Side-chain replacements in a minibinder against a DUF3168 domain-containing protein

The starting design is a helical minibinder of 71 residues that lays its second helix across the strands of its target, a DUF3168 domain-containing protein.

Target sequence: MRDHESALQQALIAHLRADSAIRALLGEPARVWDQAPRDVDWPWLAVGRSESRPVAADGCGVEHTLSLRCASLFSGTEEARAVLAAVRAALHEATLEADGVRTVSIRAIYADVFRSNDQKRIWGVVRVRAVTEEI

Starting design: SREEMEREYRNLMGLMKQLIRMAENGITDGFEKILTRAEAWMDDYEEKYGIDPELSAIYEKLKEAIRRANQ

Computed backbone of the complex, before any changes:
Amino acid sequence: MRDHESALQQALIAHLRADSAIRALLGEPARVWDQAPRDVDWPWLAVGRSESRPVAADGCGVEHTLSLRCASLFSGTEEARAVLAAVRAALHEATLEADGVRTVSIRAIYADVFRSNDQKRIWGVVRVRAVTEEI
Amino acid sequence: SREEMEREYRNLMGLMKQLIRMAENGITDGFEKILTRAEAWMDDYEEKYGIDPELSAIYEKLKEAIRRANQ
């Protein structure tokens, strides 16, 4: 059985990095990470925690819930909201594939924009639900 | 700094314990939003300071408490 979580993360990061609206907001190369480097320029987007569970009796389907977190130094929410909107658009009707795994579905199911705990930054979070299957 | 790390640890630990108490008393309204923010704070803490076993354990307890409350 393939590693659905690794494949989804790889495909998601590659897909977002290739998106023109994401690149316009997050730079060249687009600052989309599985874990942001300590010295990364702002704004950036990172894959957060992921949970998964099987959804098919044959063991070939996996349902995922994961978060994407945007970090922004903008004084207001405009930049983070633009990043989250670009993410939602990039996932709309997308089919992602890596390492013999493909998405059956992927969509943004929740979004929030708020200040960081120290009040110095703006964070945006998009929660994503996906179902993957082996090709 | 160490002082910031200790303050952030205390804030996260306190928040998690409060939310667990609320979930155990059946008060889970608005928890999707609060959990989303707590997750972001956990990720930020771990990126800056590394994984803390006690924070990770209480976060897992919080998720379990919410799951039980929704049954």

Along binder helix 2, E32, T36, R37, A40, W41 and D44 cover a largely aromatic patch formed by target Y110, F114, W123 and V125. Beside it, binder E39, D43, E46 and E47 pair with the target arginines R127, R49 and R69.

Every structure and effect on binding described here comes from computation, not experiment. Each mutant is compared with the parent sequence, meaning the best design so far, and all replacements are in the binder.

1. Problem: Suppose we introduce Y59F. What happens to binding? Solution: Predicted binding stays put. Either ring on helix 3 rests against target R49, which suggests that the tyrosine hydroxyl adds little. The parent sequence keeps Y59.

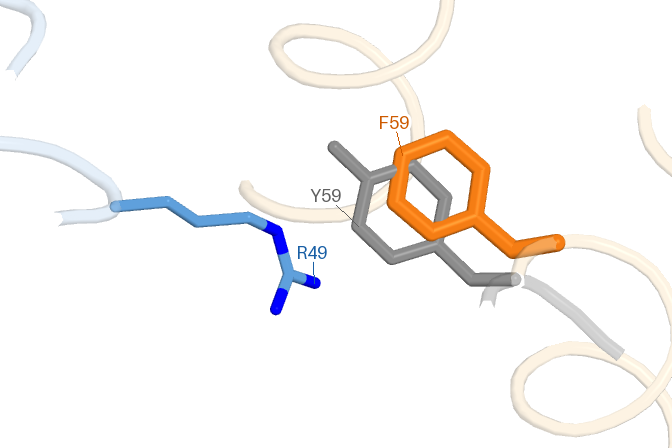
Y59F beside target R49, with the old side chain gray, the new one orange and the target's residues blue. These views use one predicted model apiece and draw its polar contacts as dashes; some don't hold up in repeat predictions, and the text doesn't count them.

2. Problem: Does E32M help, hurt or make no difference? Solution: It helps greatly in the prediction. Glutamate lies against target Y110, while methionine reaches both Y110 and R127. A flexible, nonpolar chain probably suits the ring and the arginine's hydrocarbon stem better. Elsewhere, binder W41 gains a hydrogen bond to the backbone of target R115 and contact with S116, while binder E39 loses its hydrogen bond to target S67. E32M is carried forward.

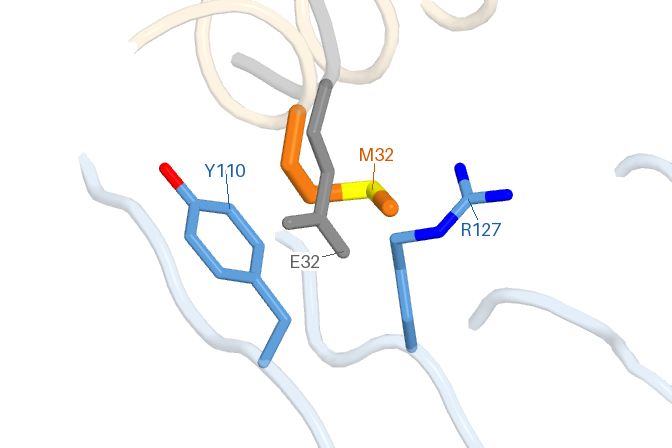
E32M with target Y110 and R127.

3. Problem: What's the binding verdict on K33R? Solution: Indifferent, with no real change predicted. Lysine and arginine both only graze target Y110 and D112 from helix 2, and the charge is preserved. K33 stays.

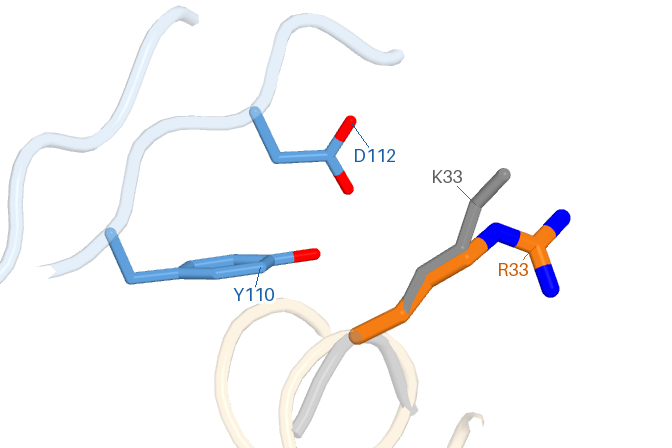
K33R near target Y110 and D112.

4. Problem: How does T36L fare? Solution: It is neutral, with modelled binding about the same. Threonine sits against target Y110 and V125. Leucine leans on target R127 instead, and binder M32 loses its own contact there, so the gains and losses may cancel. T36 stays.

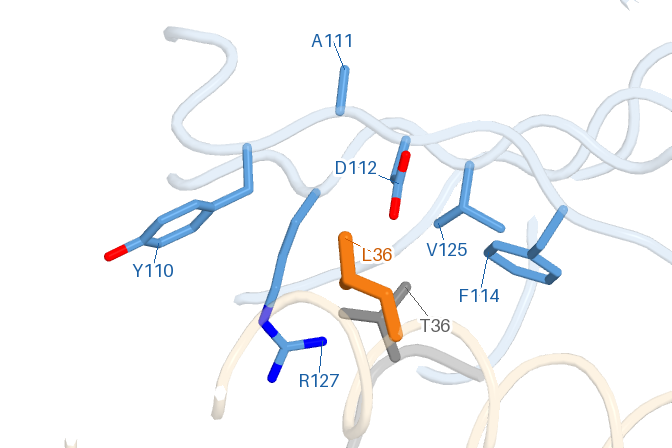
T36L among target Y110, F114, V125 and R127.

5. Problem: What happens to binding if we introduce E46K? Solution: Predicted binding decreases. The salt bridge to target R49 disappears, lysine finds no lasting partner, and binder D43 no longer nestles against that arginine. A positive charge appears ill suited to this basic stretch of the target, and E46 is retained.

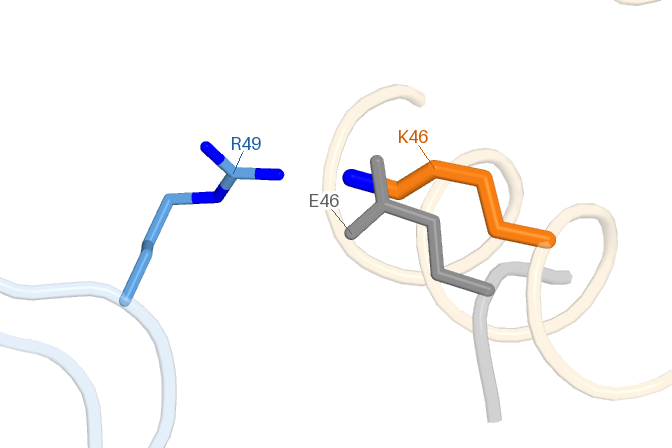
E46K beside target R49.

6. Problem: How would you rate A40Q: helpful, harmful or neutral? Solution: It hurts computed binding. Alanine, in the middle of helix 2, fits against target F114 and W123. Glutamine touches both and adds V125, but placing a larger, polar group on this nonpolar patch probably costs more than the added contact returns. A40 stays.

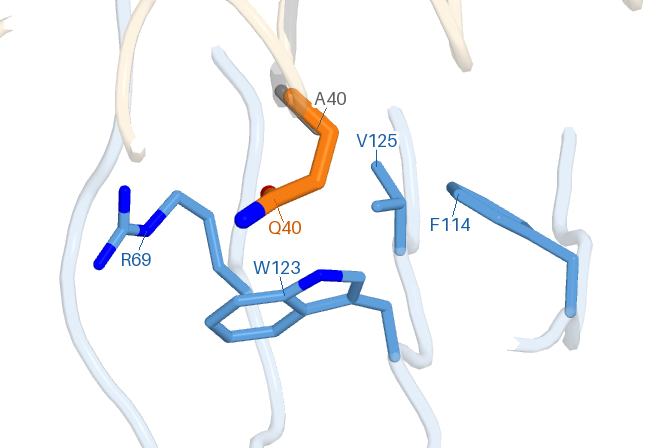
A40Q with target R69, F114, W123 and V125.

7. Problem: What's the binding verdict on K33F/E39R/E46A? Solution: Unfavorable, with weaker binding predicted. The binder adopts a different pose, in which F33 meets target L25, F74, E78, E79 and A82, whereas K33 only skims Y110 and D112. The salt bridges from binder E39 to target R127 and from binder E46 to target R49 vanish, and neither new residue holds a contact. Losing these acids may unseat the helix, though the replacements cannot be judged separately. None is kept.

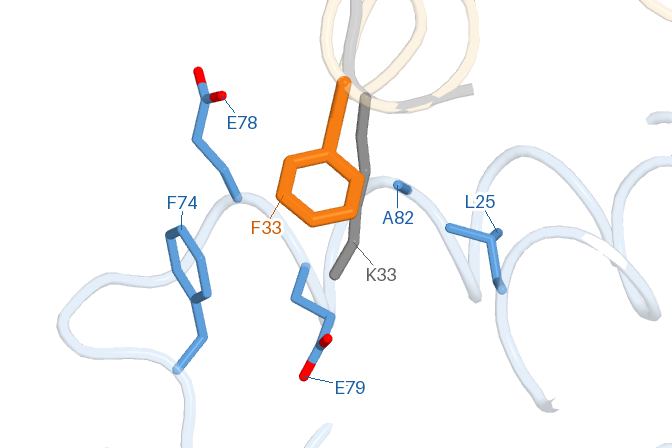
K33F with target L25, F74, E78, E79 and A82, the old binder laid onto the new pose.

8. Problem: What's the verdict on M42E? Solution: Unfavorable, as modelled binding weakens. Methionine only brushes target R49, while glutamate forms a salt bridge with it, so the contacts do not explain the result. Perhaps another acid is costly next to binder E39, D43 and E46. The parent sequence is unchanged.

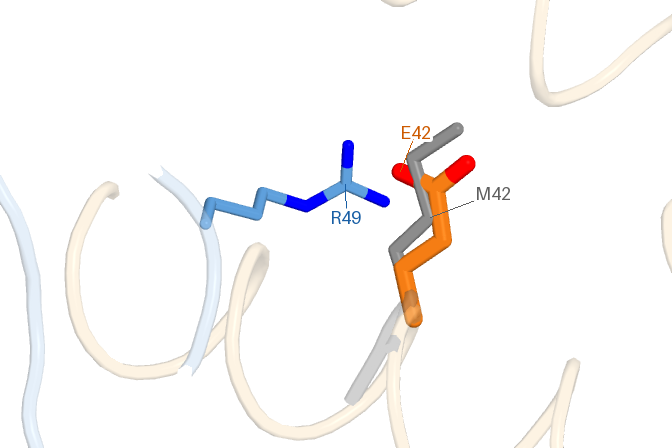
M42E beside target R49.

9. Problem: Suppose we introduce E39D/M42F/D44N. What happens to binding? Solution: Predicted binding decreases sharply, and the mutant cannot be placed reliably on the target. In the parent sequence, E39 pairs with target R127 and touches R49, M42 grazes target R49, and D44 rests on target W123. The shorter aspartate might fall short of R127, but the added ring or the lost charge could also matter. The mutant is set aside.

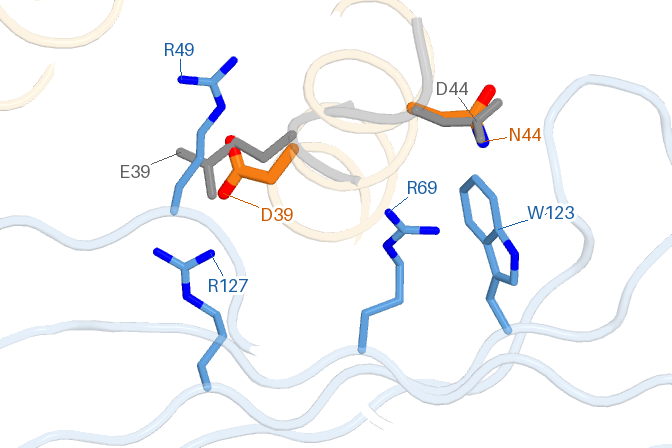
E39D and D44N with target R49, R69, W123 and R127, the mutant laid onto the earlier design's pose.

10. Problem: Does E8Q/E39D/M42Q help, hurt or make no difference? Solution: It hurts badly in the prediction, leaving no trustworthy pose. Besides altering positions 39 and 42, it changes E8 on helix 1, which lies against target loop residue N117. Sharing E39D with the previous mutant casts suspicion on the shortened acid, but both also replace M42, so the cause remains open. Nothing is carried forward.

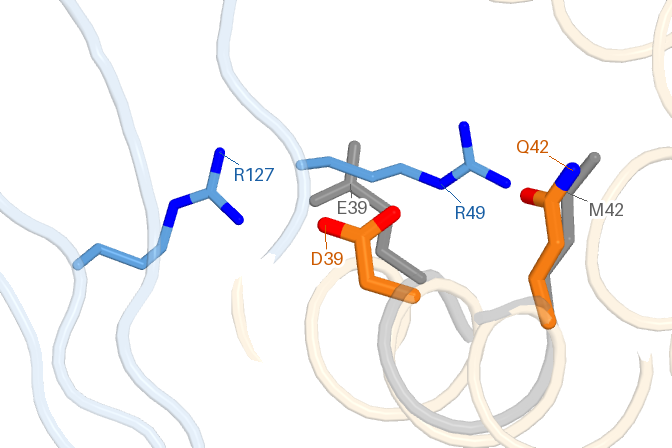
E39D and M42Q with target R49 and R127, the mutant laid onto the earlier design's pose.

11. Problem: What's the binding verdict on T36F? Solution: Unfavorable, with weaker binding expected. Phenylalanine keeps threonine's contact with target Y110 and trades V125 for R127, while binder M32 loses hold of both Y110 and R127. The rigid ring seems to crowd a useful neighbor. T36 stays.

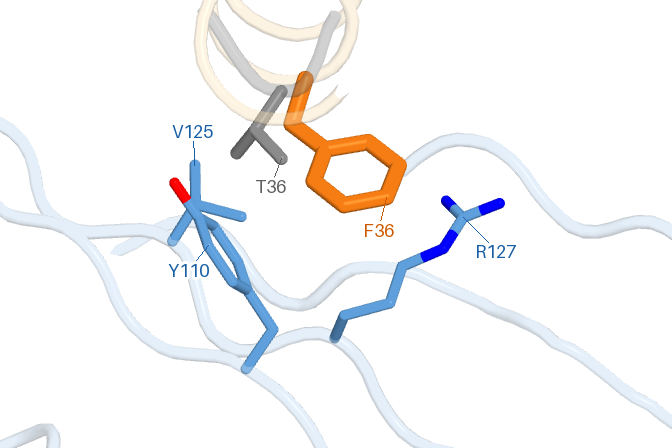
T36F with target Y110, V125 and R127.

12. Problem: How does D43P fare? Solution: Very unfavorably, with far weaker predicted binding and no dependable pose. Aspartate both lies against target R49 and forms a salt bridge with it. Proline removes that charge and lacks the backbone hydrogen that a helix needs for bonding, so it probably distorts helix 2 as well. D43 stays.

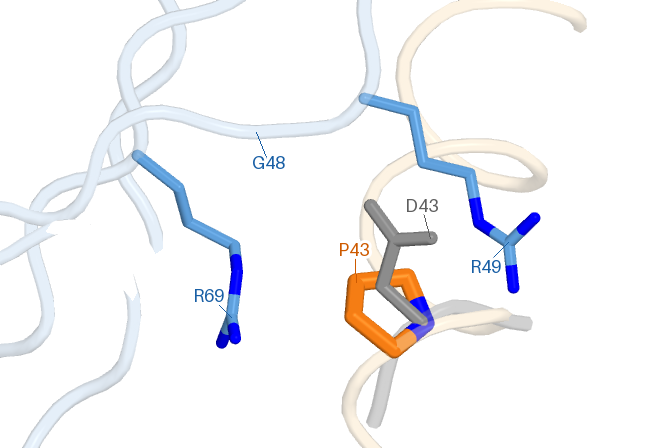
D43P near target G48, R49 and R69.

13. Problem: What happens to binding if we introduce N11D/K33E/E47A? Solution: Computed binding stays about where it is. Position 11 on helix 1 loses its faint touch on target N117, E33 brings a like charge near target D112, and A47 gives up the salt bridge to target R69. Binder W41 also lets go of target R115 and S116. A new salt bridge from binder D44 to target R121 may compensate, although binder K48 nears that positive charge too. The parent sequence stands.

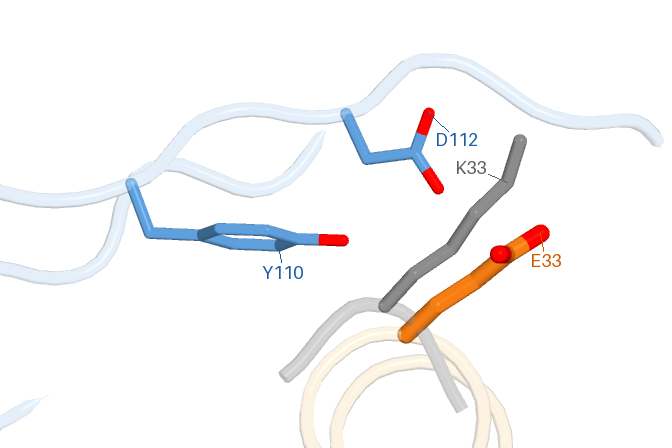
K33E near target Y110 and D112.

14. Problem: How would you rate R37K: helpful, harmful or neutral? Solution: It helps predicted binding. Lysine stays against target F114 but lacks arginine's salt bridge to D112. Binder K33 gains a backbone hydrogen bond with target Y110, and binder D44 pairs with target R121 while approaching the like-charged D118. Binder A40 and W41 lose contact with target W123. The slimmer side chain may let the helix settle differently, though these mixed changes offer no clear cause. R37K joins E32M in the parent sequence.

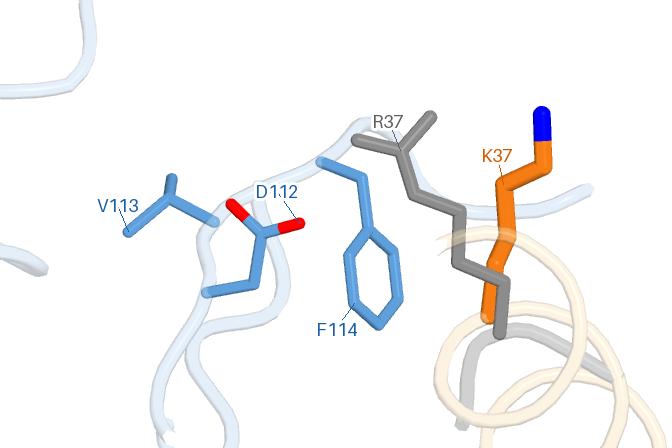
R37K with target D112, V113 and F114.

15. Problem: What's the binding verdict on E4Q/L12I/M42L? Solution: Favorable, with stronger binding predicted. On helix 1, position 4 exchanges a salt bridge to target K120 for a light touch on D118, and position 12 still only skims target N117. On helix 2, leucine settles against target R49, which methionine merely brushes, and binder D44 no longer sits close to target D118. Closer packing and less repulsion may both contribute, but no single replacement can take the credit. All three are carried forward.

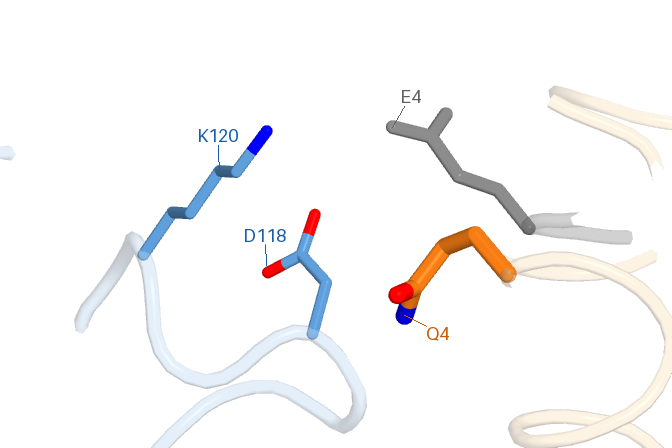
E4Q near target D118 and K120.

16. Problem: What's the verdict on E39Y/A40R/E47I? Solution: Strongly unfavorable, with far weaker modelled binding and no reliable placement on the target. The mutant removes the acids that pair with target R127 and R69, and puts a long, positive side chain where alanine meets target F114. Crowding at position 40 would agree with A40Q, though the lost acids may share the blame. None of these replacements is kept.

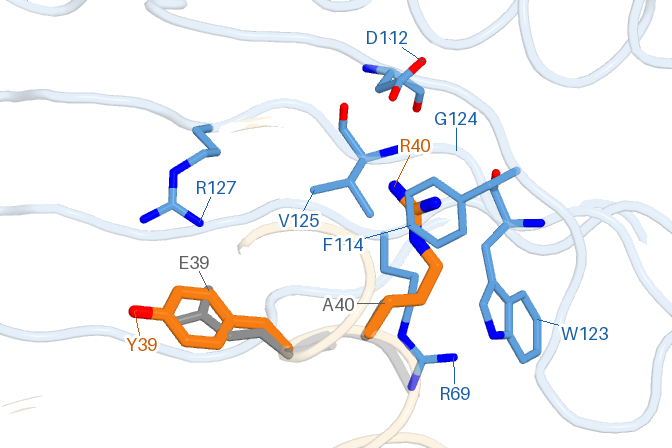
E39Y and A40R with target R69, F114, W123 and R127, the mutant laid onto the earlier design's pose.

17. Problem: Suppose we introduce T36F into the current parent sequence. What happens to binding? Solution: Predicted binding decreases sharply. Here threonine touches target Y110, F114 and V125, and phenylalanine exchanges F114 for R127. Binder K33 gains contact with target D112, but binder M32 loses target R127 and binder K48 loses its salt bridge to target D118. Again the ring seems too bulky for this site, and T36 stays.

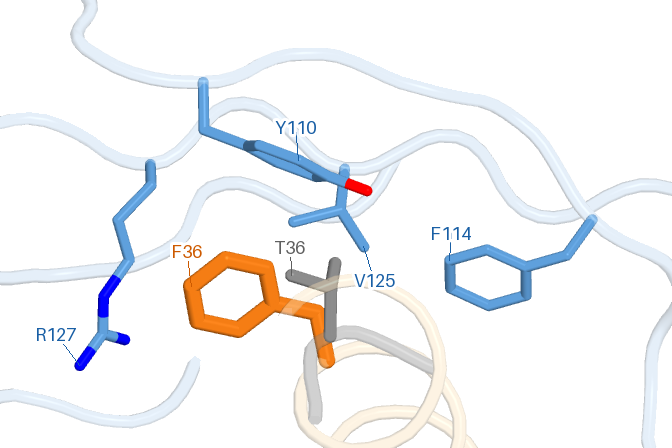
T36F with target Y110, F114, V125 and R127.

The best design of the series is mutant 15, which carries E4Q/L12I/E32M/R37K/M42L. Its interface is modelled with confidence, and its predicted binding is far better than that of the start.

Final design: SREQMEREYRNIMGLMKQLIRMAENGITDGFMKILTKAEAWLDDYEEKYGIDPELSAIYEKLKEAIRRANQ

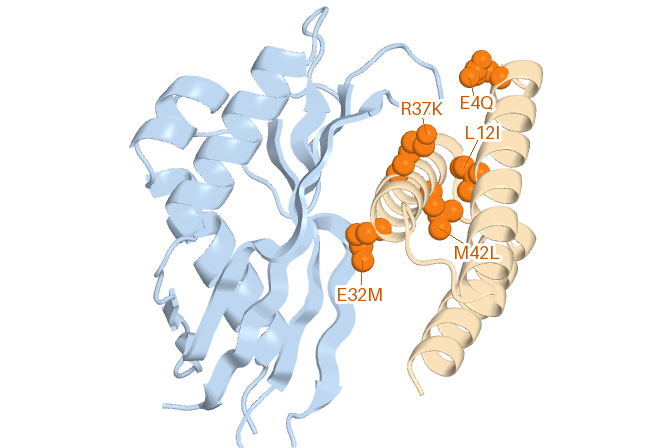
The whole final complex, with the target pale blue, the binder pale orange and the side chains that differ from the start as orange spheres.

Against this target, the predictions favor a helix that offers modestly sized side chains to the aromatic patch and acids to the neighboring arginines. On the patch, they favor flexible, nonpolar M32 against target Y110 and R127, threonine or leucine at binder position 36, lysine over arginine at 37, and a small alanine at 40 against target F114. Binder W41 reaches target R115, S116 and N117, though no mutant tests it.

Along the basic stretch, the predictions favor keeping binder D43 and E46 for target R49, and probably binder E39 for target R127. Leucine appears to suit position 42, although it is only tried alongside other replacements. Positions 33 and 59 accept conservative changes, and E47 is dispensable in at least one combination. The things to avoid are an aromatic ring at 36, a long polar side chain at 40, an acid at 42, proline at 43 and a positive charge at 46.